# Mutations in a minibinder against a Bacillales HxlR-type helix-turn-helix protein

A surface that mixes charged and nonpolar groups poses a chemical problem: a binder must cover the nonpolar patches while compensating any charges it removes from water. The site on this target, an HTH hxlR-type domain-containing protein from Bacillales, combined lysines, arginines and glutamates with aromatic rings and a proline-rich loop.

Target sequence: MIGGKWSLLILCHLRKRTVRFCEFPKLIPGLTQKILTKHLRELENHGLVHRTVFPEIPPKVEYSLTDHGKSLGPVLDCLEQWGKDHLNRARSLNRCADNSAD

Starting 88-residue minibinder: PTPREVIRRILSLVRRARRSSGAAARRLHRAIERELETLERLMPGDDRVSGLWDYFGVDLADAVDKGDAAARDRAFDNLEAFSEKMLA

Here is the predicted structure of the unmutated complex.
Amino acid sequence: MIGGKWSLLILCHLRKRTVRFCEFPKLIPGLTQKILTKHLRELENHGLVHRTVFPEIPPKVEYSLTDHGKSLGPVLDCLEQWGKDHLNRARSLNRCADNSAD
Amino acid sequence: PTPREVIRRILSLVRRARRSSGAAARRLHRAIERELETLERLMPGDDRVSGLWDYFGVDLADAVDKGDAAARDRAFDNLEAFSEKMLA
């Protein structure tokens, strides 16, 4: 199952285009590479994303939706709109959480 | 530590991990992970370091969890090649 806001945000970006691993932290503020790796592994294990490795040094890795992931397109469209509203609220909640952690 | 010192440690750990098994290999694998975390802090936003994280966090960890020695060796080959390139 989709495991929280990070997975949804990752899927929303992948719906639009293929994304390189290194781009995700720039696209999704607050996402560390360690967290990104965990969620990408989960999404791949669920058959929703596909990982493409280009043989270079260092290798280039890109992520895209599988056919199964693409079949969720209408759902992802709805979640993307809802997620934009949620992201605005989540940023407010994250600011509150950051202040509370002080 | 400097990025070069951290990369030298990674190279040494990879070489030893290839020749290790069981608990020793797992300890070395965790040490590689720690050094990659350090390298990320020293070179934030570097695409080359991000590539290493994808390999370590996805390929190597998955290969170790599944017991896939060939995939593990490929991940080590990539880490070693990258480390040598960075030190050149």

All structures and binding effects were model predictions, and experiments might show otherwise. Each candidate carried one mutation and was compared with the template, the best design up to that point.

## Candidate 1: Ser50Thr

Ser50Thr added a methyl group in binder helix 3. The starting design could not be placed reliably on the target, so none of its residues had assignable contacts. The mutation was predicted to be neutral, and the placement remained uncertain.

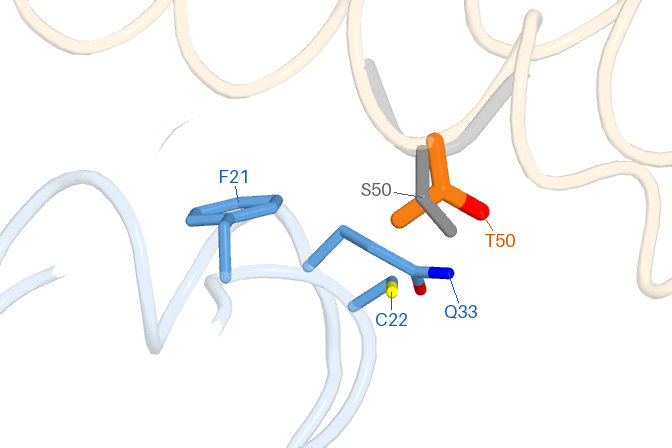
Ser50Thr is shown with the old side chain in gray, the new one in orange, and target Phe21, Cys22 and Gln33 in blue. Each close-up shows one of several predicted models, with close polar atoms joined by dashes; the description keeps to bonds found in a majority of the models.

## Candidate 2: Gly57Ile

Gly57Ile replaced a helix 3 glycine, whose partners were unknown, with a branched hydrophobic residue. Predicted affinity was essentially unchanged. The added nonpolar surface did not establish a binding mode.

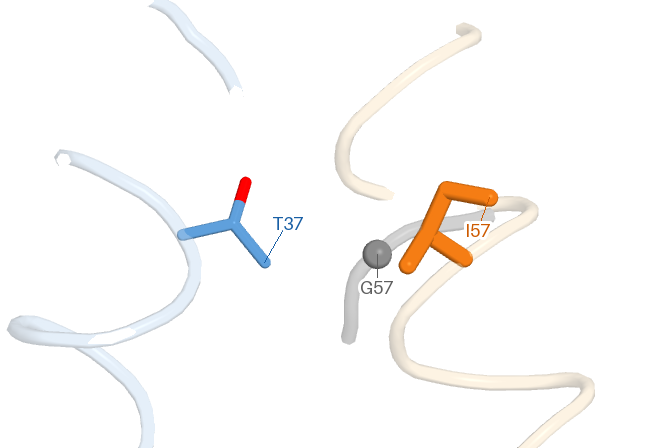
Gly57Ile is shown with target Thr37.

## Candidate 3: Asn78Arg

Asn78Arg put a long, positive side chain in helix 4, at another position without defined contacts. The predicted effect was neutral, and no salt bridge could be assigned to the arginine.

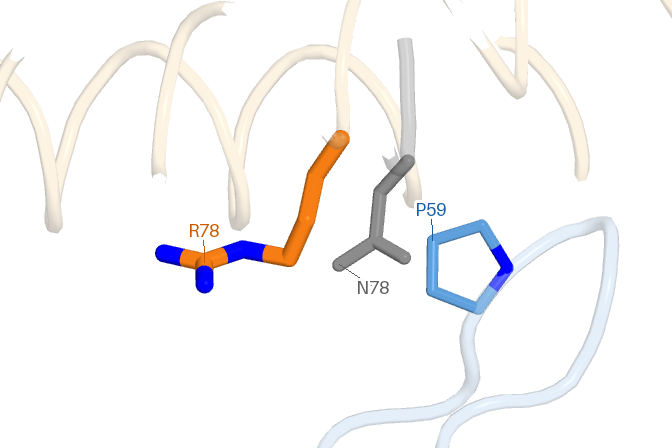
Asn78Arg appears with target Pro59.

## Candidate 4: Gly57Tyr

Gly57Tyr gave the same helix 3 glycine a phenolic ring. Predicted affinity stayed about level. Neither an aliphatic nor an aromatic residue here settled the binder's orientation.

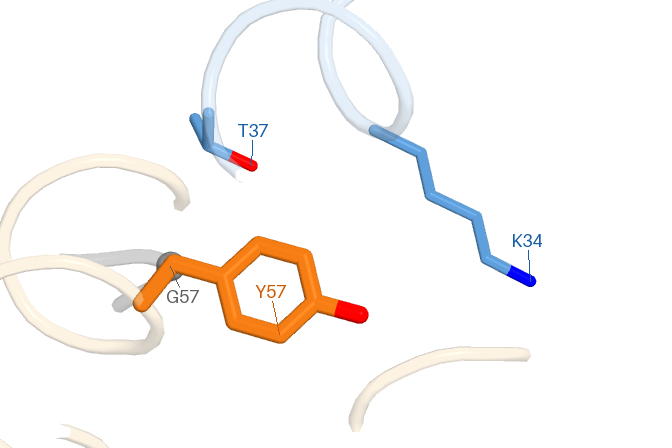
Gly57Tyr is drawn with target Lys34 and Thr37.

## Candidate 5: Val49Arg

Val49Arg exchanged a nonpolar helix 3 residue, with no known target partner, for a charged one. It was predicted to be neutral. The complex was still poorly defined, and the starting design remained the template.

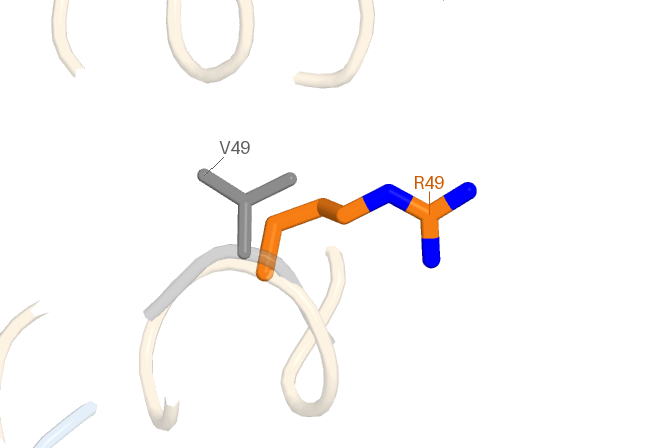
Val49Arg is shown with no target residue near enough to be drawn.

## Candidate 6: Arg48Asn

Arg48Asn substituted a short, uncharged amide early in helix 3, where the arginine's contacts were undetermined. Predicted affinity increased greatly, and this candidate became the template.

The binder now adopted a defined position, with helices 2, 3 and 4 meeting the target. Asn48 itself only grazed target Pro58, so its direct contact hardly explained the gain. The arginine's length or charge may have hindered approach to this loop.

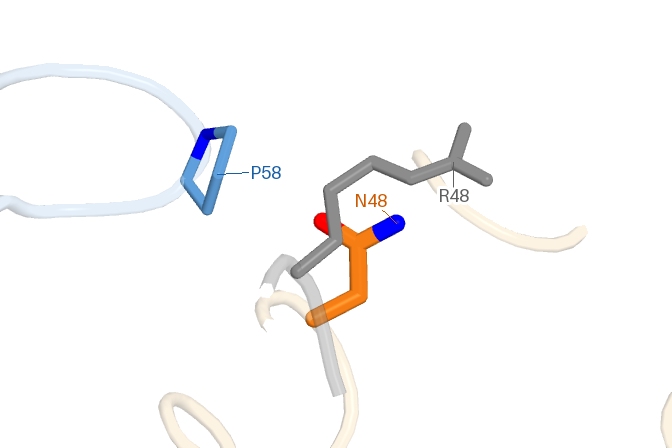
Arg48Asn is shown with target Pro58.

## Candidate 7: Asn48Gln

Asn48Gln lengthened the side chain that brushed target Pro58 by one methylene. The mutation was predicted to be strongly deleterious, and the defined binding mode disappeared. Because glutamine and arginine both fared poorly, short length or asparagine's particular geometry probably mattered more than charge removal alone.

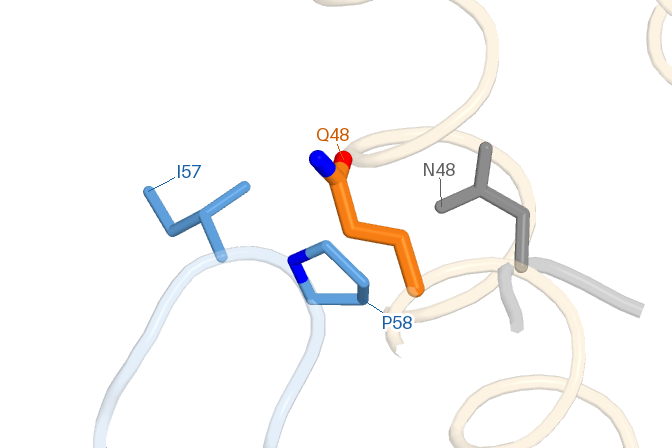
Asn48Gln appears with target Ile57 and Pro58.

## Candidate 8: Ser50Thr

Ser50Thr was next made in the Asn48 template, where the serine lay against target Phe21 and Cys22 and hydrogen-bonded to Gln33. Predicted affinity decreased sharply, leaving no reliable placement. Threonine kept a hydroxyl, but its β-branch may have crowded a close-fitting spot. The same mutation had probably looked neutral earlier because there was no defined interface to disrupt.

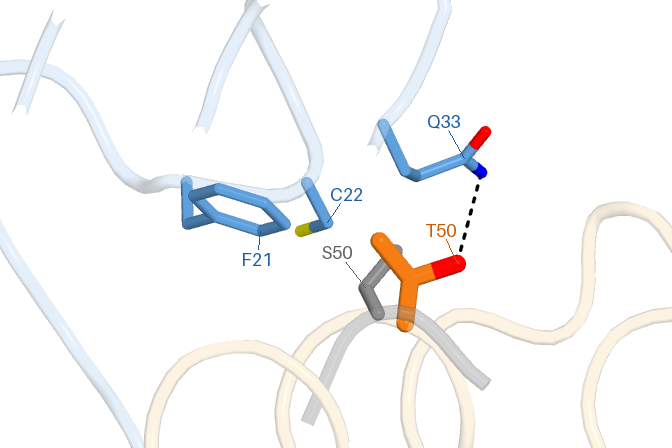
Ser50Thr is drawn with target Phe21, Cys22 and Gln33.

## Candidate 9: Val58Gln

Val58Gln introduced a longer, polar residue where helix 3 rested on target Thr37. A large decrease in predicted affinity followed. The glutamine's contacts could not be established, but it plausibly replaced a compact nonpolar contact with an amide that was costly to bury.

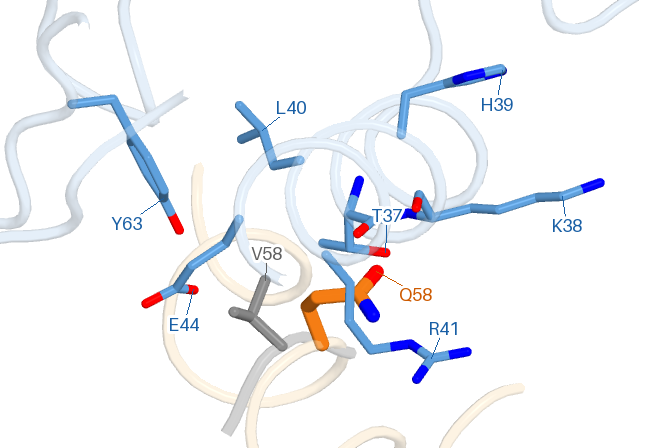
Val58Gln is overlaid on the template's pose, with target residues including Thr37, Arg41 and Tyr63.

## Candidate 10: Ser50Leu

Ser50Leu placed a larger hydrophobic group at the serine that touched target Phe21 and Cys22 and bonded to Gln33. It was predicted to be deleterious.

Leucine contacted all three residues but could not form the hydrogen bond. Elsewhere, binder Glu37 lost its salt bridge to target Lys34, binder Glu40 its bond to the target Gln33 backbone, and binder Trp53 its contact with target Thr37. The extra bulk probably shifted the binder, consistent with limited room for threonine as well.

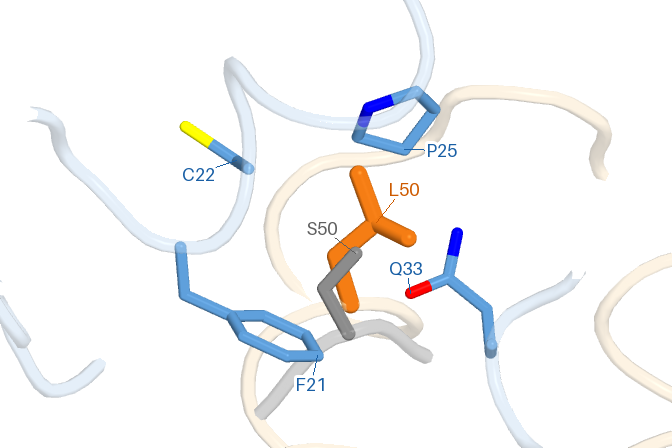
Ser50Leu is shown with target Phe21, Cys22, Pro25 and Gln33.

## Candidate 11: Glu33Ile

Glu33Ile replaced a helix 2 glutamate that lay along target Lys34 and formed a salt bridge with it. Predicted affinity decreased greatly, and the binder's position became uncertain. Isoleucine could offer nonpolar contact to the lysine's stem, but nothing to its charge, which likely accounted for the loss.

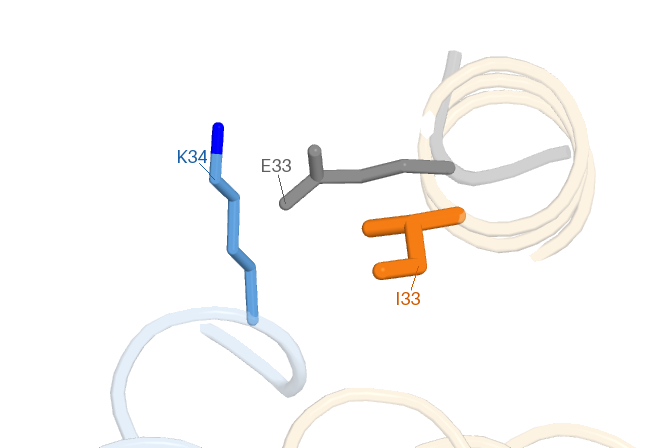
Glu33Ile is superimposed on the template's pose with target Lys34.

## Candidate 12: Glu37Tyr

Glu37Tyr altered the glutamate one turn further along helix 2, which also touched and paired with target Lys34. The predicted effect was strongly deleterious, with no dependable binding mode. Together with Glu33Ile, this suggested that one carboxylate at this lysine was insufficient, although the replacements' shapes may also have contributed.

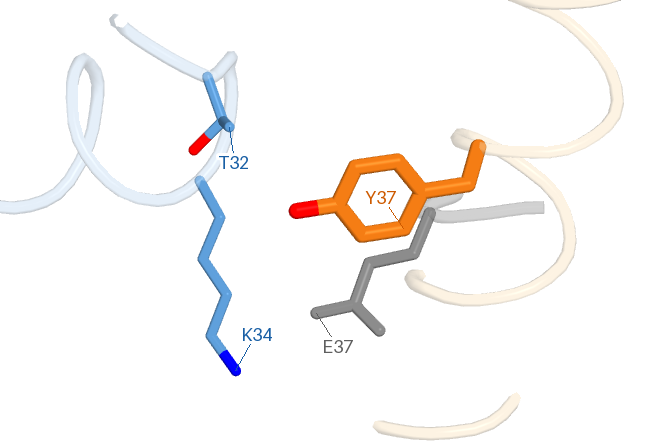
Glu37Tyr appears with target Thr32 and Lys34.

## Candidate 13: Phe82Leu

Phe82Leu reduced a helix 4 side chain that covered target Ile57, Pro58 and Pro59. It was predicted to be beneficial, making Arg48Asn/Phe82Leu the template.

Leucine retained only the Pro59 contact. However, binder Asp47 and Asn48 now packed against target Pro58, and binder Glu40 gained a hydrogen bond to target Gln33. The smaller residue may have let neighboring parts of the interface settle closer.

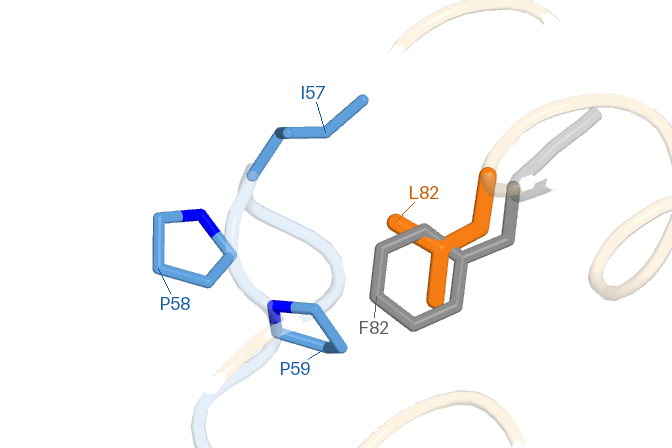
Phe82Leu is drawn with target Ile57, Pro58 and Pro59.

## Candidate 14: Gly51Tyr

Gly51Tyr added a ring where helix 3 made only glancing contact with target Pro59. Predicted affinity decreased.

The tyrosine reached target Pro58 and Lys60, and binder Leu82 also met Pro58, but binder Asp47 and Asn48 lost their packing on that proline. Binder Tyr55 exchanged its packing on target Pro59 for a hydrogen bond to that residue's backbone. The ring seemingly forced a less favorable fit around the loop.

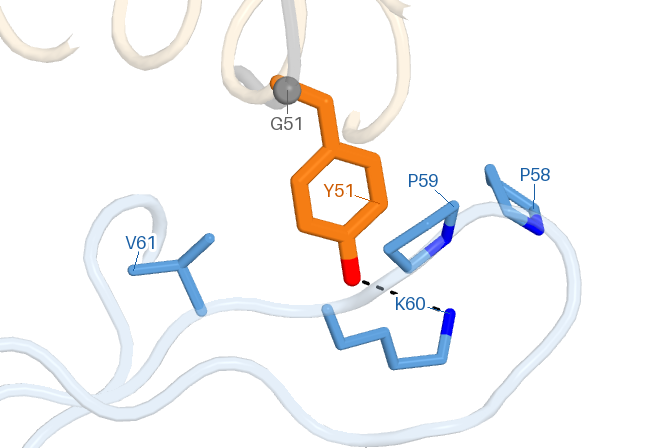
Gly51Tyr is shown with target Pro58, Pro59, Lys60 and Val61.

## Candidate 15: Asp54Tyr

Asp54Tyr replaced a central helix 3 aspartate that touched target Phe21 and Val61, formed a salt bridge with Arg51 and hydrogen-bonded to Tyr63. The mutation was predicted to be strongly beneficial and was carried into the template.

Tyr54 packed against target Phe21, Pro59 and Val61 and hydrogen-bonded to Arg51. Its ring probably suited this largely nonpolar patch better than a carboxylate, while still giving the arginine a polar partner. Binder Tyr55 also gained a hydrogen bond to the target Glu56 backbone, and target Arg41 acquired a hydrogen bond to the binder Ala61 backbone and a salt bridge with binder Asp62. The contacts gained with Phe82Leu were lost, apparently at a smaller cost.

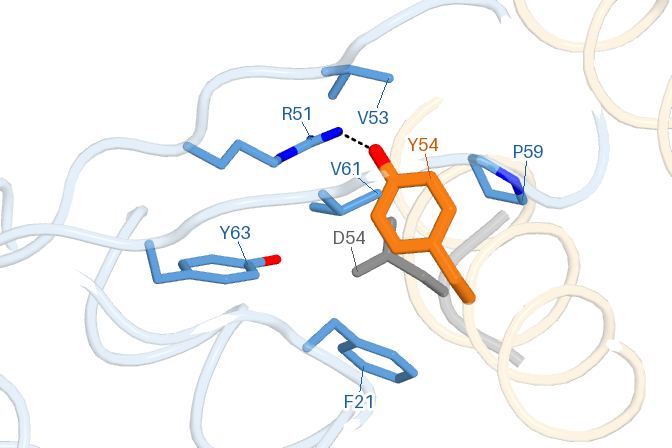
Asp54Tyr appears with target Phe21, Arg51, Val53, Pro59, Val61 and Tyr63.

## Candidate 16: Trp53Phe

Trp53Phe shrank the helix 3 aromatic residue that spanned target Phe21, Gln33 and Lys34. Predicted affinity decreased steeply, and the template was retained. The candidate could not be positioned reliably, perhaps because a phenyl ring was too small to bridge the surface covered by the indole.

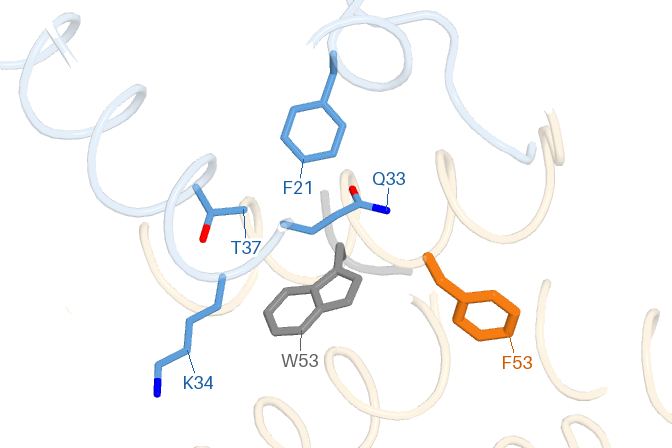
Trp53Phe is overlaid on the template's pose with target Phe21, Gln33, Lys34 and Thr37.

## Arg48Asn/Asp54Tyr/Phe82Leu

The best design overall carried Arg48Asn/Asp54Tyr/Phe82Leu. It had a confidently modelled interface and far higher predicted affinity than the starting design.

Final sequence: PTPREVIRRILSLVRRARRSSGAAARRLHRAIERELETLERLMPGDDNVSGLWYYFGVDLADAVDKGDAAARDRAFDNLEALSEKMLA

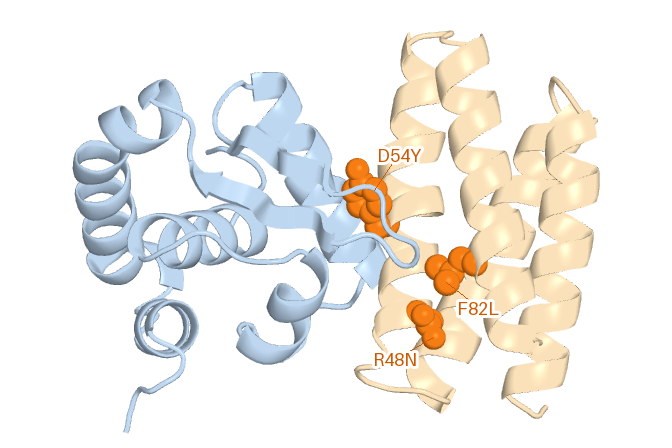
The whole final complex is shown with the target in pale blue, the binder in pale orange and the side chains of Arg48Asn/Asp54Tyr/Phe82Leu as orange spheres.

The predictions favored an aromatic center on binder helix 3, with Trp53 and Tyr54 sharing target Phe21 and a compact Val58 resting on target Thr37 and Arg41. Acidic residues flanked this center: binder Glu33 and Glu37 paired with target Lys34, while binder Asp59, Asp62 and Asp65 engaged target Arg51, Arg41 or both. These aspartates were not varied, and Asp62 also lay near the like charge of target Glu44.

Close approaches favored small binder residues, namely Asn48, Ser50 and Gly51. Leucine was preferred to phenylalanine at position 82, where it finally lay against target Ile57 and Pro58. The predictions argued against longer side chains at binder position 48, branching or bulk at 50, a large ring at 51, a smaller ring at 53, a longer polar residue at 58, and removal of either carboxylate facing target Lys34.